# Side-chain swaps in a nanobody against a Marinimicrobia DUF309 protein

Target, a DUF309 domain-containing protein from a Marinimicrobia bacterium: MKSEEFKKNDLYSAGLNSFKNKQFYEAHEFWEELWIDYNLSDSKFIQGLIQLSVAYFHITNSNKKGAISLFKKCYVKLKLFAPCHREINISNILRKIQMSQDLLLRIDDMKEFDWSLVPKLED

Starting nanobody: EVQLVESGGGLVQPGGSLRLSCVGSGRISDIGKMGWYRQAPGQEPEFLARINIRGNINYADSVKGRFTISRDLAKSTVYLQMDYLKPEDTAVYYCNAEGSYESDEAWGQGTQVTVSS

Folding the sequences together gives this model.
Amino acid sequence: MKSEEFKKNDLYSAGLNSFKNKQFYEAHEFWEELWIDYNLSDSKFIQGLIQLSVAYFHITNSNKKGAISLFKKCYVKLKLFAPCHREINISNILRKIQMSQDLLLRIDDMKEFDWSLVPKLED
Amino acid sequence: EVQLVESGGGLVQPGGSLRLSCVGSGRISDIGKMGWYRQAPGQEPEFLARINIRGNINYADSVKGRFTISRDLAKSTVYLQMDYLKPEDTAVYYCNAEGSYESDEAWGQGTQVTVSS
Repeated sequence: MKSEEFKKNDLYSAGLNSFKNKQFYEAHEFWEELWIDYNLSDSKFIQGLIQLSVAYFHITNSNKKGAISLFKKCYVKLKLFAPCHREINISNILRKIQMSQDLLLRIDDMKEFDWSLVPKLED
Repeated sequence: EVQLVESGGGLVQPGGSLRLSCVGSGRISDIGKMGWYRQAPGQEPEFLARINIRGNINYADSVKGRFTISRDLAKSTVYLQMDYLKPEDTAVYYCNAEGSYESDEAWGQGTQVTVSS
């Protein structure tokens, strides 16, 4: 059996890789399994990542209201870990969330969303 | 939204036992974890036990072996069985519920446990 620490790292990394590839549904599934199955000292950080991924997933389903709601929720959670956590630049994520929300308010067709606004979680 | 109501607190002698209950209502389907915390006067809240929707359980080291968390899914209820109680266990005990993304954290109003001769 893999150690508990190895299993946590596998799930976290799988979520990061899925998110990087814009596989937002898969990213949320990996991070949700991590959040559900393990006792994390930074569980609110993982919860924030889940919400961030589901927010972008909502955009792919043309659910503007759902995306805006989850961007607000993840912003509050991720802000607790600014400016840097798990070697990720949290301040940059927060800025990208704001830019993503601003764009959503300006567009009527979700197909016009600028996917370059998705933050890079690995630097 | 989720509402939580704790019960079962009271006064008990050292070495005694109590069983706390936490009844949940509302948007329960969003909940991934339920658990128990306690807070003594002038202290930060302390995590005690958590049970997730898959039935996996975590305990704080301070209570492992003395406290047991369990649930009754049909009654939407989570229990904390507390055995071999000590004066140091005196606190207000809170039930907590968490969702992964849709529902935020919910807390009950607390139930007082007092361990005294």

The site is mostly helical. Nanobody CDR1 and CDR2 meet target W35, I36, D37 and N39, while CDR3 reaches E32, W35, Q47, I50, Q51, V54 and nearby lysines. All structures and outcomes here are in silico predictions, not measurements.

Numbering is sequential along each chain, and residues belong to the nanobody unless marked as the target's. Each variant is compared with the parent sequence, the best design up to that point.

## G99P and Y101N

The G99 backbone hydrogen-bonds to target Q47. Y101 lies against target I50, Q51 and V54, with a backbone bond to Q51. In silico, these swaps should sharply lower affinity. No reliable pose emerges. Proline restricts the backbone and removes its amide hydrogen, while asparagine offers little nonpolar surface, so either could be responsible.

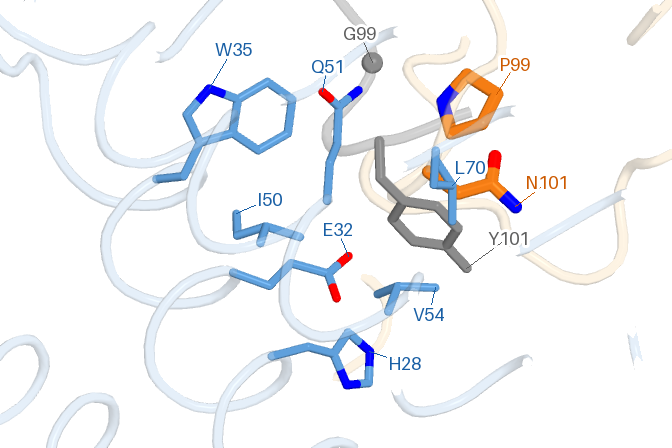
Y101N and G99P near target I50, Q51 and V54, with old side chains gray, new ones orange and target residues blue. Only one of the repeated predictions is pictured each time, with dashes for its possible hydrogen bonds; the description keeps to bonds found in a majority of the models.

## N52R and N56R

N52 rests on target I36 and bonds to its backbone, while N56 grazes target D37. The predicted call is essentially unchanged binding, and the parent sequence stays. R52 keeps the backbone bond and adds one to target N39. R56 pairs with target E4 and bonds to the D37 backbone. The cost of ordering long, exposed side chains may cancel these gains.

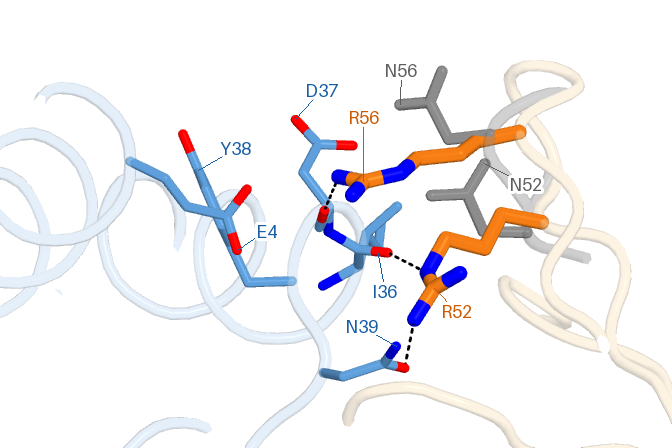
N52R and N56R with target E4, I36, D37 and N39.

## E98D and G99I

E98 leans on target W35, and G99 makes its backbone bond to target Q47. In the model, these swaps reduce binding, and the variant is dropped. Its placement is too uncertain to assign contacts. Isoleucine, branched close to the backbone, may strain the loop.

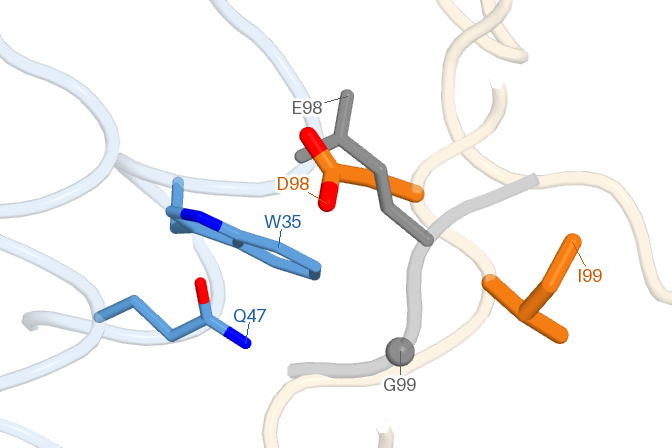
E98D and G99I with target W35 and Q47.

## I53R and E98D

I53 touches target I36, and E98 touches target W35. With these swaps, the variant is predicted to outperform the parent sequence, and replaces it. R53 forms a salt bridge with target E32, D98 keeps W35 and bonds to target Q47, and D104 gains a salt bridge with target K73. Arginine plausibly suits this acidic surface, though neither swap is isolated. Since E98D is tolerated here, G99I is the likelier culprit in the preceding variant.

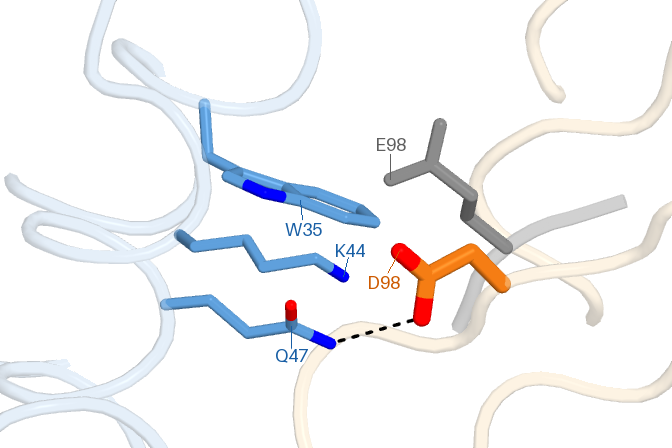
E98D with target W35, K44 and Q47.

## K33Y and S100D

K33 lies on target W35 and bonds to its backbone. S100 hydrogen-bonds to target E32, nestles against W35 and I50, and makes a backbone bond to Q51. The pair is expected to weaken binding greatly and is discarded. The model finds no dependable pose. Aspartate would put like charge beside target E32, and tyrosine removes a positive charge near an acidic region.

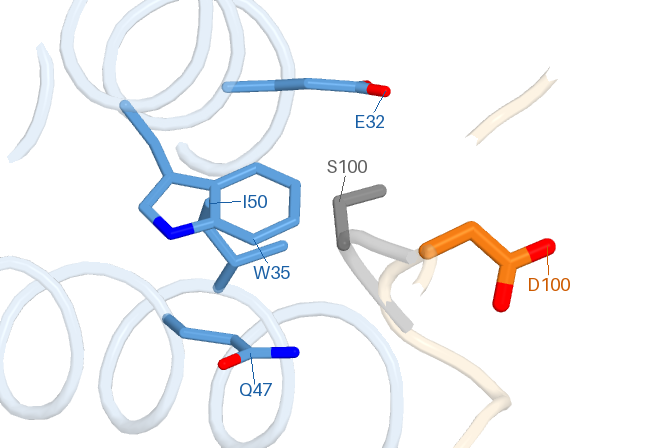
S100D with target E32, W35, Q47 and I50.

## G32A and N56T

G32 brushes target W35, and N56 brushes target D37. In silico, this variant should have lower affinity, so it is set aside. A32 packs against target W35 and I36, while T56 has no lasting contact. F47, N52 and Y101 gain contacts, but R54 leaves target I36, and D98 and G99 lose their bonds to target Q47. That loosening of CDR3 may outweigh the added packing.

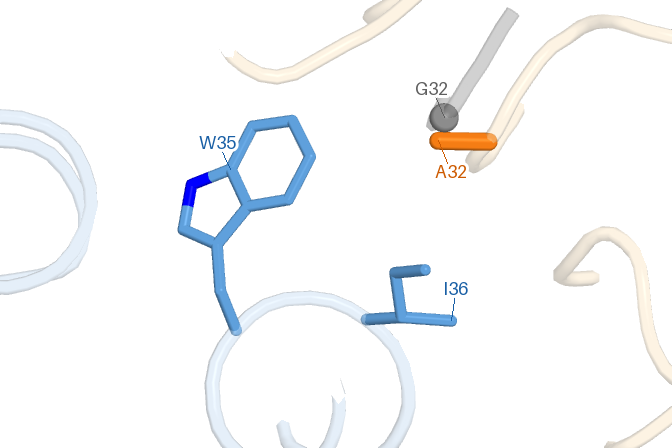
G32A with target W35 and I36.

## S100N and Y101L

S100 bonds to target E32 and Q51, and Y101 covers target H28, I50 and V54. The predicted call is much weaker binding, leaving the parent sequence in place. No credible complex forms. Asparagine may crowd the serine's niche, and leucine may cover too little of the ring's footprint.

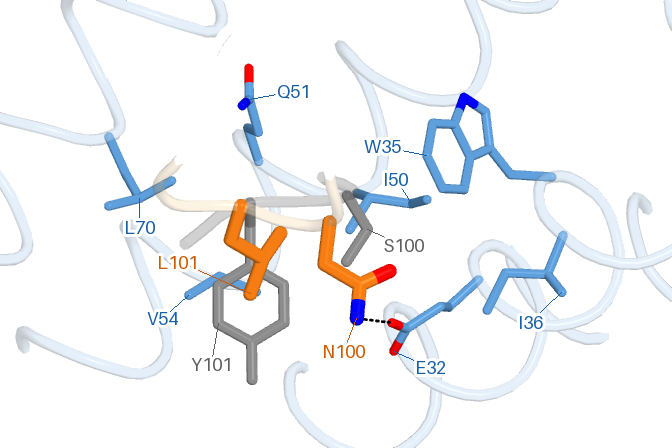
Y101L and S100N with target E32, W35, I50 and V54.

## R54Y and G99L

R54 lies along target I36 and D37, forming a salt bridge with the latter, and the G99 backbone holds target Q47. What these swaps do in the model is cut binding severely, and neither is kept. The pose is unresolved. Losing the charge pair is a plausible cause, though leucine may contribute.

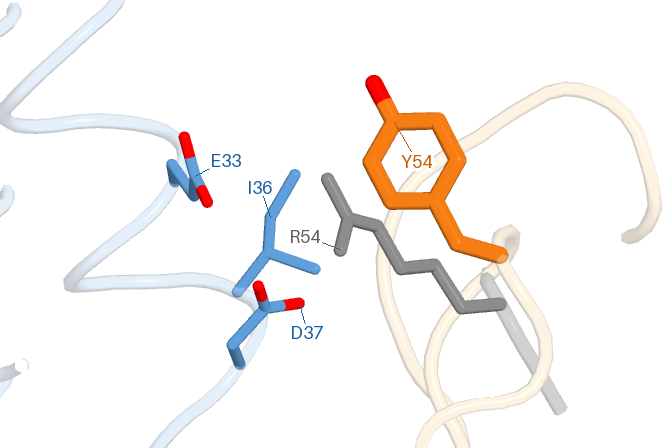
R54Y with target E33, I36 and D37.

## R50Y and N56Q

R50 hydrogen-bonds to target N39, and N56 sits at the fringe of target D37. Against this variant, the parent sequence is predicted to remain by far the better binder. The model cannot place the variant with confidence. A rigid ring may fit poorly where flexible arginine reaches the target loop, but the swaps are not separated.

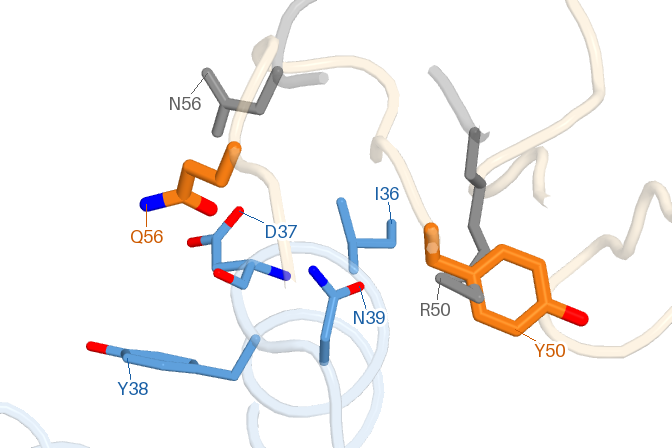
R50Y and N56Q with target D37, Y38 and N39.

## I57A and G99F

I57 has no persistent target contact, and G99 bonds through its backbone to target Q47. The pair is expected to improve binding and enters the parent sequence. F99 keeps that bond, and A57 just reaches target N39. N52 shifts from target I36 to D37, R53 trades its target E32 salt bridge for a backbone bond with I36, and R50 releases target N39. These contacts do not clearly explain the gain, but position 99 evidently has room for a large side chain.

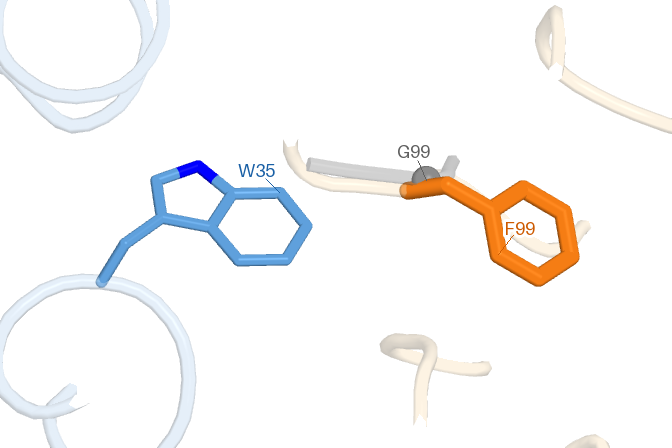
G99F with target W35.

## N52K and S100R

N52 bonds to target N39 and the D37 backbone, while S100 sits against target E32, W35 and I50. In silico, these swaps should lower affinity steeply, and they are dropped. No trustworthy pose results. Position 52 has already tolerated a long cation, so suspicion falls on R100, perhaps too bulky despite the attraction of target E32.

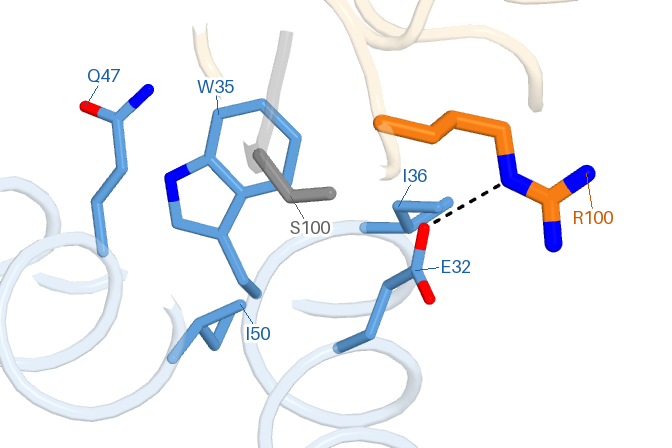
S100R with target E32, W35 and I50.

## D98V and S100L

D98 touches target W35 and bonds to Q47, and S100 bonds to target E32. The predicted call is a large loss of binding, so the parent sequence stands. The binding mode is uncertain. Neither new side chain can hydrogen-bond, which probably leaves both polar partners unsatisfied.

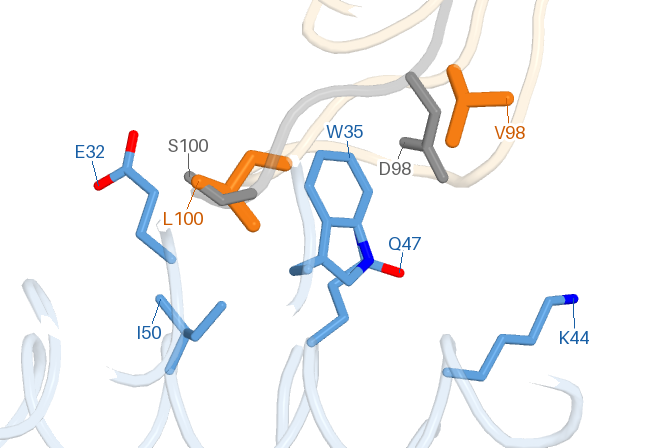
S100L and D98V with target E32, W35, Q47 and I50.

## I31L and G32A

I31 and G32 each skim target I36. In the model, these swaps boost binding, and both are carried forward. Contacts remain light, with L31 near target W35 and I36, and A32 near I36. They explain little, although CDR1 may be better preorganized. G32A fared poorly alongside N56T, so its effect may depend on context.

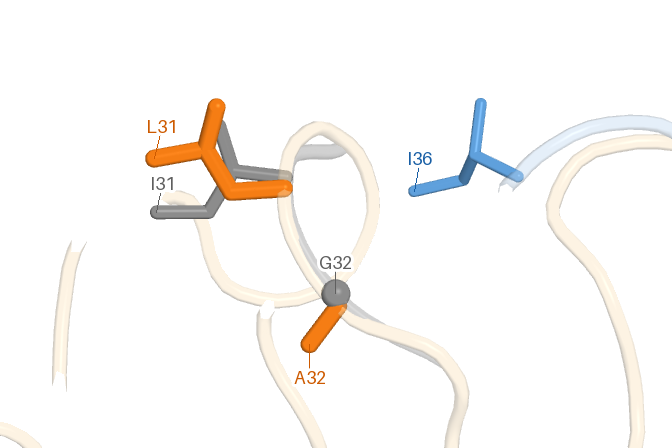
I31L and G32A with target I36.

## S100M and Y101Q

S100 retains its bonds to target E32 and Q51, and Y101 spans target H28, I50, V54 and L70. If these swaps are made, the parent sequence is predicted to bind far better than the variant, so it stays. No convincing pose appears. Methionine lacks the hydroxyl, and glutamine is probably a poor match for a mostly nonpolar patch.

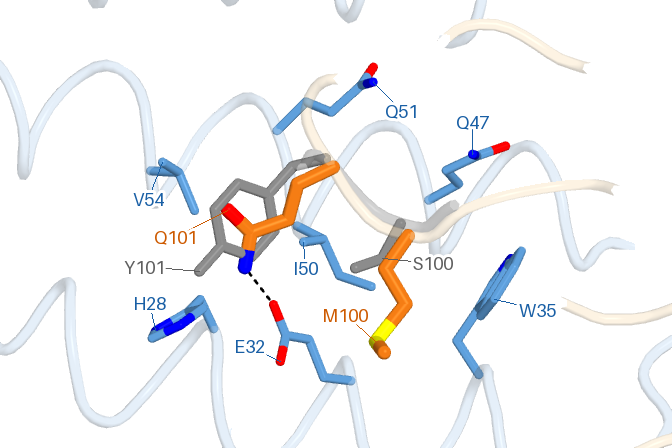
Y101Q and S100M with target H28, E32, I50 and V54.

## R54H and D98S

R54 forms a salt bridge with target E4 and lies on D37 and Y38. D98 engages target W35 and Q47. The pair is expected to weaken binding greatly and is not kept. H54 only hydrogen-bonds to target D37, and S98 makes glancing contacts. K33 loses its bond to the target Y38 backbone, and N52 slips from target D37 back to I36. Both replacements seem too short to do their predecessors' work.

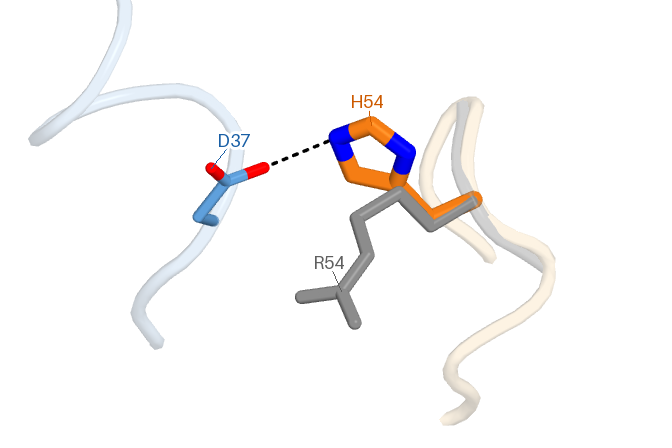
R54H with target D37, the old binder overlaid on the new pose.

## A32L and R53I

A32 is in light contact with target I36. R53 packs against I36, bonds to it backbone to backbone, and pairs with target D37. In silico, this variant should have much lower affinity, and it is discarded. L32 meets target W35, but I53 only grazes I36. K33 loses target Y38 and N52 returns to target I36, although R54 and E105 gain salt bridges with target D37 and K44. Lost anchoring at 53 or crowding at 32 could be responsible.

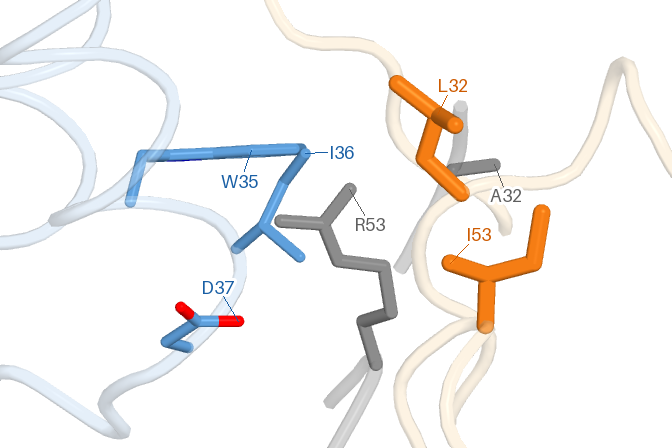
R53I and A32L with target W35, I36 and D37.

## The resulting design

The best design carries I31L, G32A, I53R, I57A, E98D and G99F. It has a confidently modelled interface and is predicted to bind far better than the starting nanobody.

Final sequence: EVQLVESGGGLVQPGGSLRLSCVGSGRISDLAKMGWYRQAPGQEPEFLARINRRGNANYADSVKGRFTISRDLAKSTVYLQMDYLKPEDTAVYYCNADFSYESDEAWGQGTQVTVSS

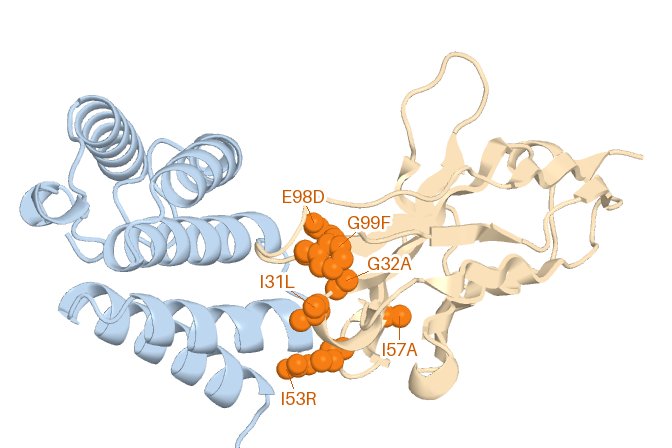
The final complex, target pale blue and nanobody pale orange, with side chains that differ from the start as orange spheres.

## What the target wants

The predictions favor a small hydroxyl side chain at 100, bonded to target E32, and an aromatic ring at 101 over target H28, I50, V54 and L70. Every variant altering either position fares far worse, although each carries two swaps. Aspartate at 98 and the backbone at 99 hold target Q47, while D104 pairs with target K73.

Around the acidic part of the target, the predictions favor long, positive side chains: K33 at the W35 and Y38 backbone, R53 at D37, and R54 at E4. N52 and N58 supply hydrogen bonds to target N39. Leucine at 31 and alanine at 32 and 57 suit the periphery.

Changes to avoid, on this modelled evidence, are enlarging S100, removing the Y101 ring, neutralizing those positive residues, and replacing D98 with valine or serine. At 99, phenylalanine is accommodated, whereas proline, isoleucine and leucine occur only in variants predicted to bind more weakly.